# Mutating a minibinder against dTDP-4-dehydrorhamnose 3,5-epimerase

The target was a bacterial dTDP-4-dehydrorhamnose 3,5-epimerase.

Target sequence: MNTQSKVVFTPLKRIAVDGGDVLHALKASDPEFNGFGEAYFSLIQPNFIKSWRLHKKSTLNLIVPVGAVHFVTTLDGERFEEFMLSDQADYGRLSIEPEVWMAFQGISDRQSVVLNIMDRPHNPEDVECLDLEQMAFDWND

Starting binder sequence: MLTAEERYLKYRSIWRRVMRRMIREGRISSGVRFIREQLGEDTILITIGANDAASYEAIMRAFDALLQ

The two are predicted to dock like this:
């Protein structure tokens, strides 16, 4: 019986410092670190939904340092795991192994920031995409 | 009588409200997640999980308060 999870949430430290907190992100010693390929920020407006993406080979390490984002993951379009990450509550890193579908929605009243730290450089051939309606998941409240 | 989908949407709406309140209050919780699984034509399994018992109990207390 395989009990290994392909999506792991890791709580991260937010350290209070005069003049601005330090938000931990990813260390080379973290179990979810599999080498560094590329990091980038995705900006997302309130209520906007970025459609389904799947990486065939890359591991994603996702952090929300500003705002709040609703992430939804699925292997097969029949079981969905939903997470809400923010710079306040549930501050942490969402690690997604290859071959997992993921989409996300901004749920802050202002623009949110998603930091994606990947173990491989971006490669268009590594990414599959689906439109929102191609998964049986209702994003309406 | 709610359908399975209507029940799922009701519980998800409550979960989103709880999480948004916790975000607004700056509370730290660990790995709270909301899980929907289709188990048949008319059956949806809903699970709320967390990385530790304290986080789970906090979310469930808030969730139960809003369910009423």
């Amino acid at each position: 019986m395989n009990t290994q999870s392909k999506v792991v949430f890791t709580p991260l430290k937010r350290i209070a410092v005069d003049g601005g907190d330090v938000l931990h992100a990813l260390k080379a010693s973290d179990p979810e670190f599999n080498g560094f390929g590329e990091a980038y920020f995705s900006l997302i407006q309130p209520n906007f939904i970025k459609s389904w993406r799947l990486h065939k080979k890359s591991t994603l390490n996702l952090i929300v340092p500003v705002g709040a984002v609703h992430f939804v993951t699925t292997l097969d379009g029949e079981r969905f795991e939903e997470f809400m990450l923010s710079d306040q509550a549930d501050y942490g890193r969402l690690s997604i192994e290859p071959e997992v579908w993921m989409a996300f929605q901004g749920i802050s009243d202002r623009q949110s920031v998603v930091l994606n730290i990947m173990d491989r450089p971006h490669n268009p051939e590594d990414v599959e995409c689906l439109d929102l309606e191609q998964m049986a998941f209702d994003w309406n409240d | 009588m709610l359908t399975a989908e209507e029940r799922y949407l009701k519980y998800r709406s409550i979960w989103r409200r709880v999480m948004r309140r916790m975000i607004r209050e700056g509370r730290i919780s660990s790995g709270v997640r909301f899980i929907r699984e289709q188990l048949g034509e008319d059956t949806i399994l809903i699970t709320i999980g967390a990385n530790d018992a304290a986080s789970y109990e906090a979310i469930m207390r808030a969730f139960d308060a809003l369910l009423q």

Every structure and binding outcome described here was computed, not measured.

## Round 1: p.Tyr8Phe

The binder with p.Tyr8Phe was predicted to bind far less avidly than the starting design. Tyr8, in the binder's first helix, had hydrogen-bonded to the target's Glu82. Phenylalanine keeps the ring but lacks the hydroxyl, and the variant could not be placed reliably on the target, suggesting that the hydroxyl mattered.

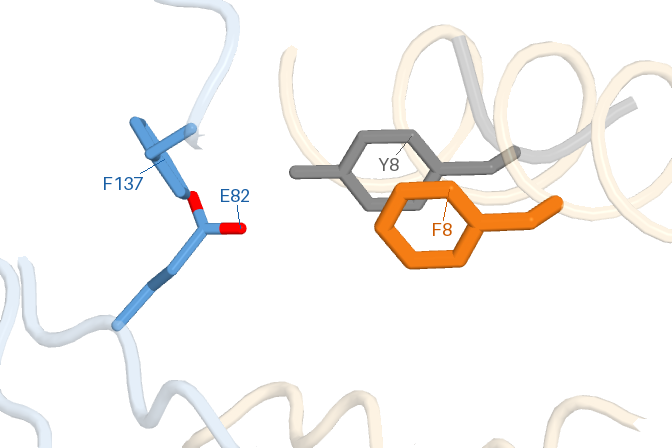
The binder's p.Tyr8Phe near the target's Glu82 and Phe137, with the old side chain in gray, the new one in orange and target residues in blue. Throughout, dashed lines are the polar contacts of just the one model drawn; some don't hold up in repeat predictions, and the text doesn't count them.

## Round 2: p.Tyr8Arg

After p.Tyr8Arg, the predicted affinity was much lower. Arginine could in principle replace tyrosine's hydrogen bond to the target's Glu82 with a salt bridge, yet no convincing complex emerged. The position may need tyrosine's shape as well as a hydrogen-bond donor.

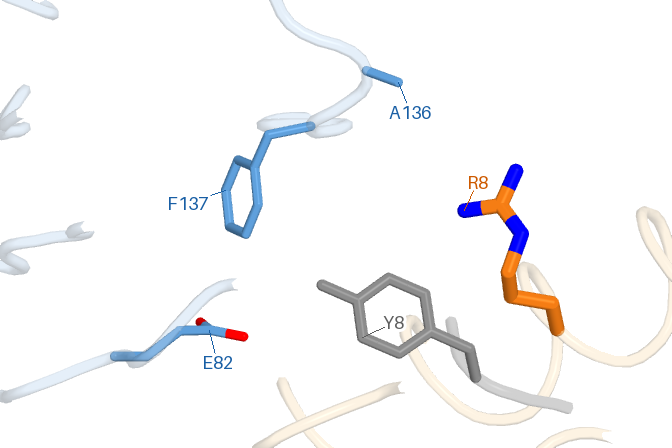
Binder mutation p.Tyr8Arg beside the target's Glu82, Ala136 and Phe137.

## Round 3: p.Glu37Leu

In the model, p.Glu37Leu weakened binding sharply. Glu37, on the binder's first strand, had rested against the target's Arg79. With leucine the binding mode became uncertain, perhaps because a hydrocarbon side chain cannot complement arginine's positive charge.

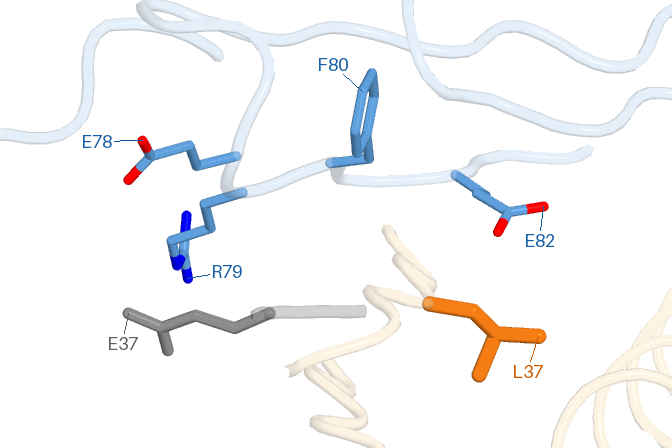
Binder mutation p.Glu37Leu, overlaid on the earlier design's pose, with the target's Glu78, Arg79, Phe80 and Glu82.

## Round 4: p.Arg16His

The binder with p.Arg16His was expected to bind far more avidly than the starting design. In the first helix, Arg16 had hydrogen-bonded to the target's His70, packed against Met84 and formed a salt bridge with Asp141. Histidine kept the Met84 contact, hydrogen-bonded to Glu82 and Asp141, and also lay against Asp141.

Elsewhere, the binder's Arg12 settled against the target's Glu82, and its Arg20 against Ile107. The binder's Glu5 no longer sat near the like-charged target residue Asp138, although Leu9 lost its packing there too. A compact polar ring may have let the helix seat better. The mutation was carried forward.

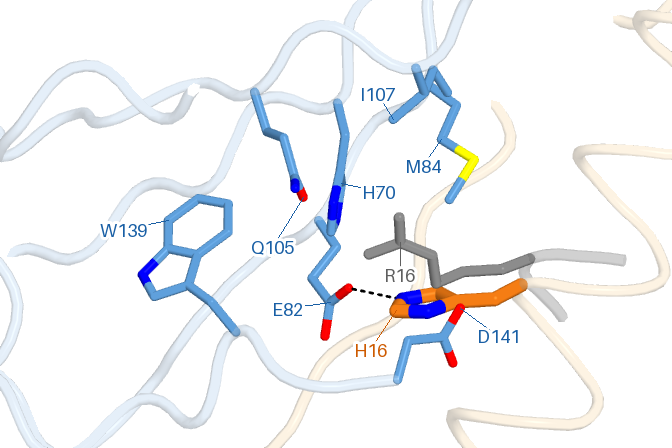
Binder mutation p.Arg16His among target residues including His70, Glu82, Met84 and Asp141.

## Round 5: p.Glu37Val

After p.Glu37Val, the computed affinity fell far below that of the best design so far. The binder's Glu37 had by now added a salt bridge to its packing against the target's Arg79. Valine generally suits strands but, like leucine, gave no dependable complex. Both results pointed to a need for the acidic group.

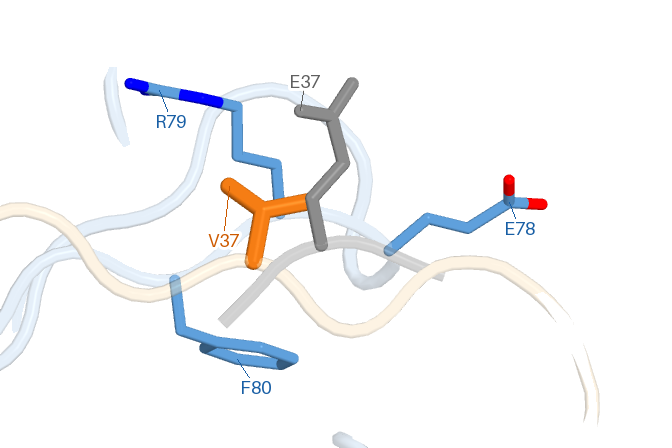
Binder mutation p.Glu37Val, superimposed on the earlier design's pose, with the target's Glu78, Arg79 and Phe80.

## Round 6: p.Ser30Trp

The p.Ser30Trp mutation was predicted to weaken binding. Ser30, in a binder loop, had only grazed the target's Phe9, Pro11 and Asp90. Tryptophan's backbone hydrogen-bonded to Asp90, and the binder's Arg33 gained a salt bridge to the target's Glu81 and a hydrogen bond to the Val7 backbone.

However, the binder's Arg12 lost its packing on Glu82, and Asn51 lost its hydrogen bond to the target's Phe9 backbone. Accommodating the large ring may have cost more than the new bonds repaid.

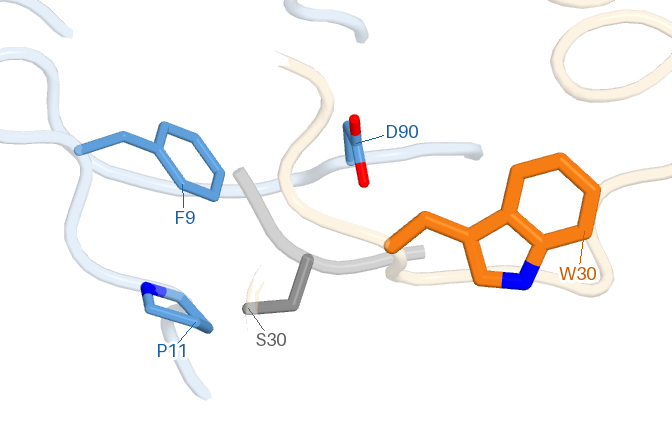
Binder mutation p.Ser30Trp near the target's Phe9, Pro11 and Asp90.

## Round 7: p.Asn51Tyr

The binder with p.Asn51Tyr was modelled as binding much less avidly than the best design so far. The loop residue Asn51 had hydrogen-bonded to the backbone of the target's Phe9, whereas tyrosine leaned on Pro11. The binder's Trp15 gained packing with the target's His70, and Arg33 a salt bridge with Glu81. These apparently could not replace a short amide's bond to the target backbone, which had also vanished in the previous round.

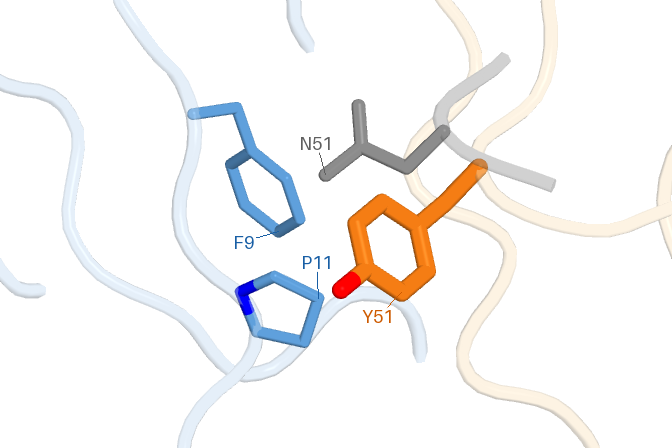
Binder mutation p.Asn51Tyr next to the target's Phe9 and Pro11.

## Round 8: p.Ser29Glu

After p.Ser29Glu, the expected affinity was much lower. Both serine and glutamate at this binder loop position made only glancing contact with the target's Asp90, so the contacts did not explain the drop. Repulsion between the two acidic side chains is one possibility.

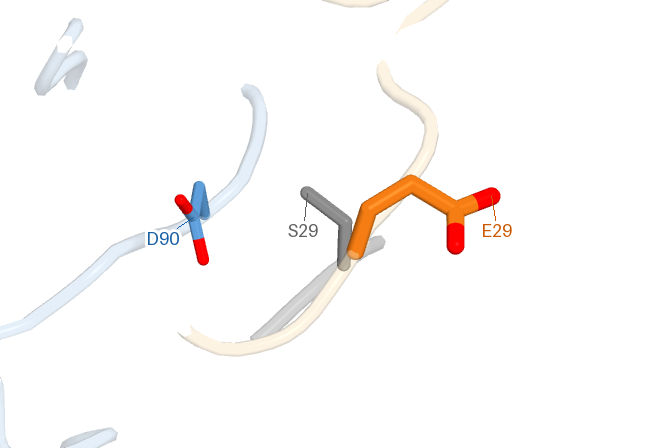
Binder mutation p.Ser29Glu with the target's Asp90.

## Round 9: p.Ile23Tyr

The p.Ile23Tyr mutation weakened predicted binding. Ile23, in the binder's first helix, had packed against the target's Ala68 and Ser86. Tyrosine kept both and reached Gly67 and Gln88 as well.

Further along the helix, His16 lost its hydrogen bond to the target's Glu82, while Leu9 returned to the target's Asp138 and Glu5 again sat near that like charge. The larger ring may have nudged the helix back toward its starting arrangement.

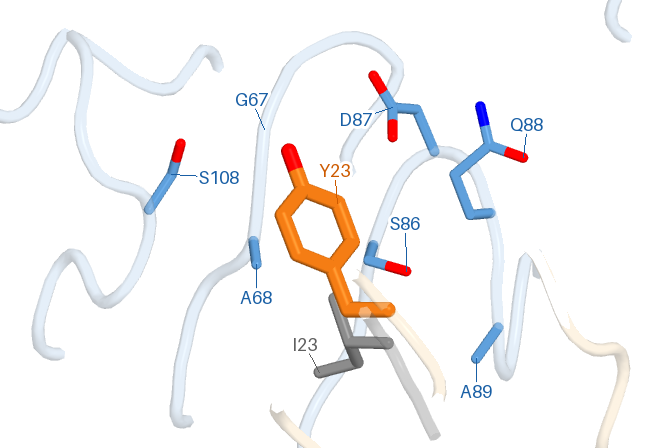
Binder mutation p.Ile23Tyr among target residues including Gly67, Ala68, Ser86 and Gln88.

## Round 10: p.Arg12Tyr

The binder with p.Arg12Tyr was predicted to bind far less avidly than the best design so far. From the first helix, Arg12 had packed on the target's Glu82 and hydrogen-bonded to the backbone of Asp138 and Asn140. Tyrosine left the complex without a trustworthy arrangement. A rigid ring may be poorly suited to reaching these polar groups.

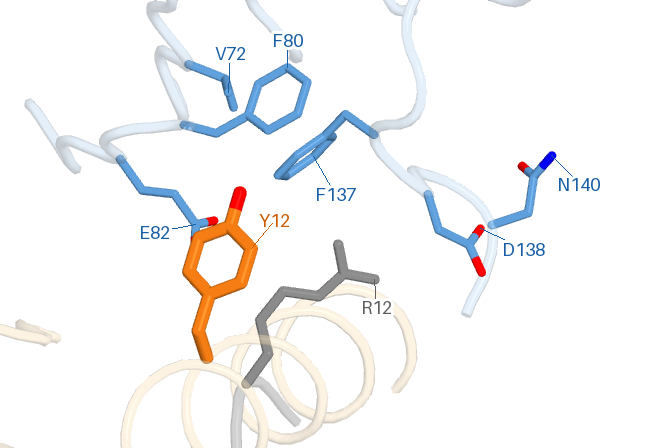
Binder mutation p.Arg12Tyr with target residues including Glu82, Phe137, Asp138 and Asn140.

## Round 11: p.Arg12Gln

After p.Arg12Gln, the predicted affinity was higher. Glutamine kept arginine's hydrogen bond to the target's Asp138 backbone, hydrogen-bonded to Glu82 and Asn140, and packed against Asn140. The binder's Leu9 gained packing on Asp138 and a backbone hydrogen bond to Asn140, while His16 left the target's Asp141 and packed against His70.

Positive charge was evidently dispensable here. A shorter, flexible side chain that both donates and accepts hydrogen bonds seemed to fit better. The mutation joined p.Arg16His in the best design so far.

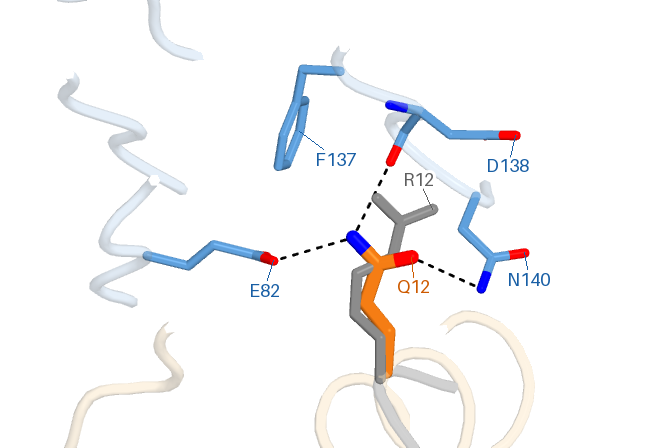
Binder mutation p.Arg12Gln beside the target's Glu82, Phe137, Asp138 and Asn140.

## Round 12: p.Ser29Ala

The p.Ser29Ala mutation had essentially no effect on computed binding and was not kept. In the best design so far, the binder's Ser29 made a backbone-to-backbone hydrogen bond with the target's Asp90, whereas alanine only brushed that residue. Neither this bond nor the serine hydroxyl appeared to contribute much.

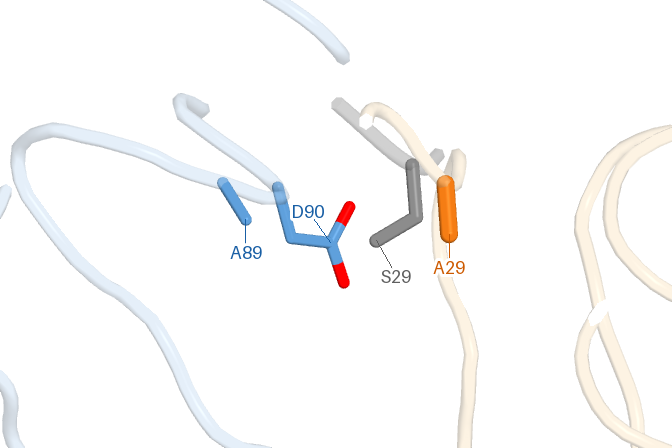
Binder mutation p.Ser29Ala near the target's Ala89 and Asp90.

## Round 13: p.Tyr8Ser

The binder with p.Tyr8Ser was expected to bind much less avidly than the best design so far. Tyr8 now only skimmed the target's Glu82 and Phe137, and serine made no lasting contact. The binder's Gln12 gained packing on Phe137 but lost its hydrogen bonds to Glu82 and Asn140, and Leu9 lost its backbone bond to Asn140.

Tyrosine may therefore help organize its neighbors even when it makes little contact itself. Taken with phenylalanine and arginine, serine suggested that ring and hydroxyl were needed together.

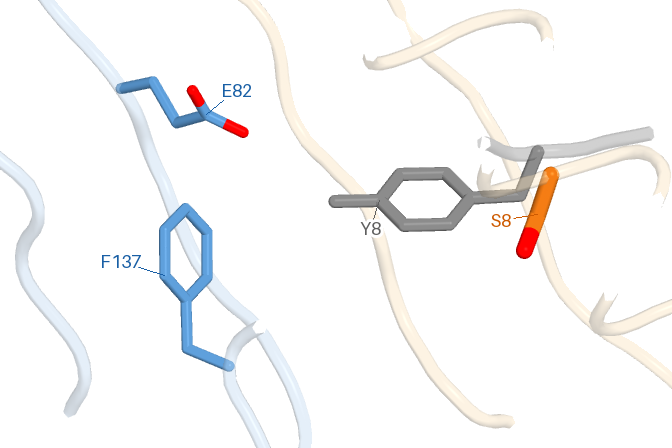
Binder mutation p.Tyr8Ser with the target's Glu82 and Phe137.

## Round 14: p.Arg33Trp

After p.Arg33Trp, the modelled affinity dropped steeply. Arg33, on the binder's first strand, had lain against the target's Phe83. Another aromatic ring might seem a natural partner, but the variant found no reliable placement. Arginine's flexible chain may fit along Phe83 where a broad indole cannot.

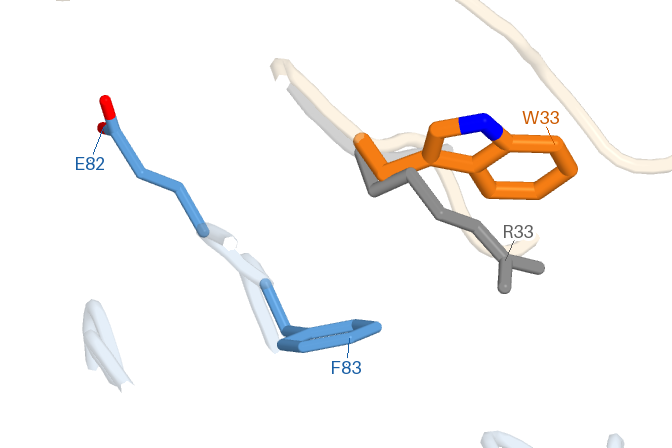
Binder mutation p.Arg33Trp beside the target's Glu82 and Phe83.

## Round 15: p.Arg20Phe

The p.Arg20Phe mutation greatly weakened predicted binding. Arg20, in the binder's first helix, had packed against the target's Ile107. Phenylalanine offered that neighbor a hydrophobic surface, yet the complex became too uncertain to interpret. The old contact alone did not show whether arginine's reach, flexibility or charge was missed.

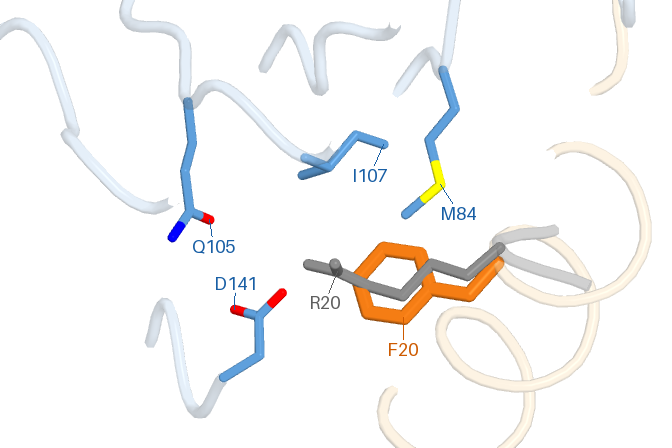
Binder mutation p.Arg20Phe near the target's Met84, Gln105, Ile107 and Asp141.

## Round 16: p.Gly31Lys

The binder with p.Gly31Lys was predicted to bind far less avidly than the best design so far. The backbone of Gly31, in the loop before the binder's first strand, had hydrogen-bonded to the target's Asp90. Despite its complementary charge, lysine gave no credible complex. The loop may need glycine's backbone freedom, or lack room for a long side chain.

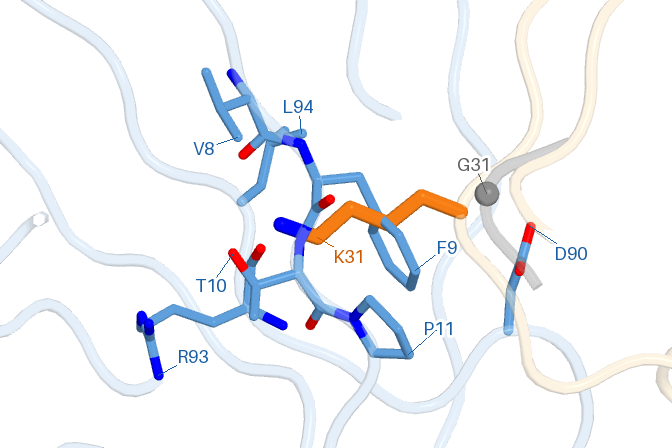
Binder mutation p.Gly31Lys, laid over the earlier design's pose, with target residues including Phe9, Pro11, Asp90 and Arg93.

## Round 17: p.Val32Ala

After p.Val32Ala, the computed affinity was higher. Val32, in the same binder loop, had made a backbone hydrogen bond to the target's Asp90. Alanine lacked that bond and only lightly touched Glu82 and Phe83, so the contacts did not account for the gain. Removing a branched side chain may have eased the entry into the strand. The mutation was carried forward with the earlier two.

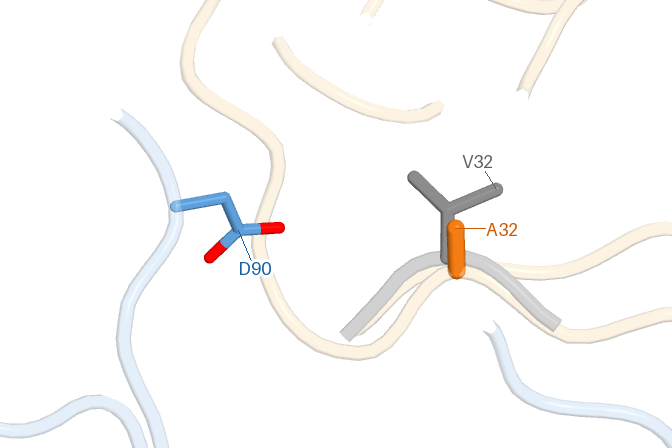
Binder mutation p.Val32Ala with the target's Asp90.

## Round 18: p.Ser29Asn

The p.Ser29Asn mutation left predicted binding about the same and was not kept. Where the binder's serine had just skirted the target's Asp90, asparagine packed against it. The binder's Ser30 also gained a backbone hydrogen bond to Asp90, and Ile23 reached the target's Met84. These extra contacts brought no evident benefit, but the tolerance of another neutral residue fitted the idea that glutamate had suffered for its charge.

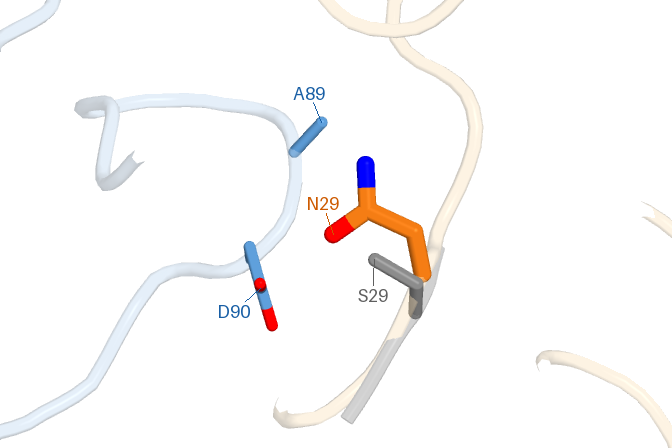
Binder mutation p.Ser29Asn next to the target's Ala89 and Asp90.

## Round 19: p.Ile28Tyr

The binder with p.Ile28Tyr was expected to bind about as avidly as the best design so far, and the mutation was not adopted. Isoleucine and tyrosine alike made only marginal contact with the target's Ala89. This binder loop position probably lay too far toward the rim for a larger ring to matter.

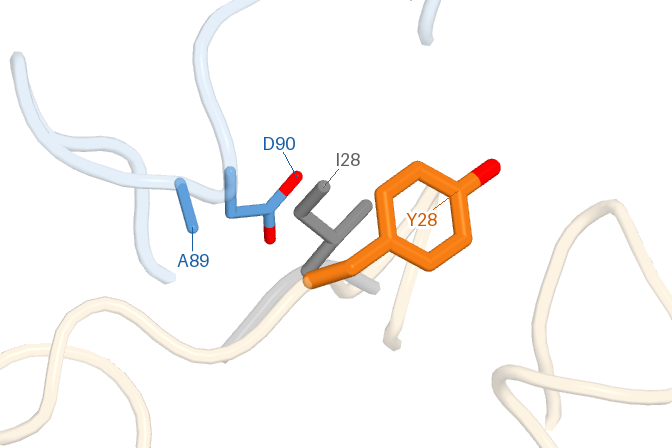
Binder mutation p.Ile28Tyr near the target's Ala89 and Asp90.

## The final design

The best design overall carried p.Arg12Gln/p.Arg16His/p.Val32Ala. It was predicted to bind far more strongly than the starting design, with a confidently modelled interface.

Final binder sequence: MLTAEERYLKYQSIWHRVMRRMIREGRISSGARFIREQLGEDTILITIGANDAASYEAIMRAFDALLQ

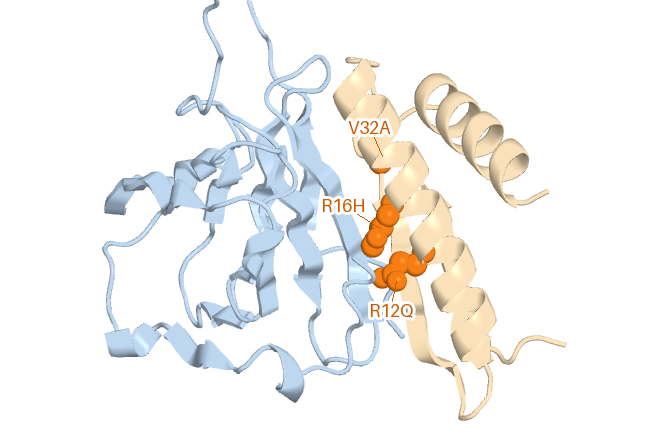
The final complex, with the target in pale blue, the binder in pale orange and the side chains that differ from the start as orange spheres.

## What this target wants from a binder

The predictions favor a binder that lays a strand alongside the target's residues 78 to 82. The binder's Phe34, Arg36 and Gln38 paired backbone to backbone with the target's Glu82, Phe80 and Glu78, respectively, while Ile35 packed on Arg79 and Glu81. Those binder positions were never varied. Among those tested, the models favor an acid at 37 facing the target's Arg79, arginine at 33 against Phe83, and a short amide at 51 for the Phe9 backbone.

On the helix, they favor moderately sized hydrogen-bonding side chains around the target's Glu82: glutamine at 12, which also engaged Asp138 and Asn140, and histidine at 16, which also packed on His70 and Met84. Tyrosine is preferred at 8, arginine at 20 against the target's Ile107, and isoleucine at 23 against Ala68 and Ser86. The binder's Leu9 and Trp15, also unvaried, supplied further packing.

In the loop near the target's Asp90, the predictions favor small residues, with serine at 30, glycine at 31 and alanine at 32. Position 28 tolerated tyrosine, and 29 tolerated small neutral replacements. The changes to avoid are an acid at 29, hydrophobic substitutes for Glu37, and bulky aromatics at 12, 20, 23, 30, 33 or 51, which lowered predicted affinity even where they added contacts.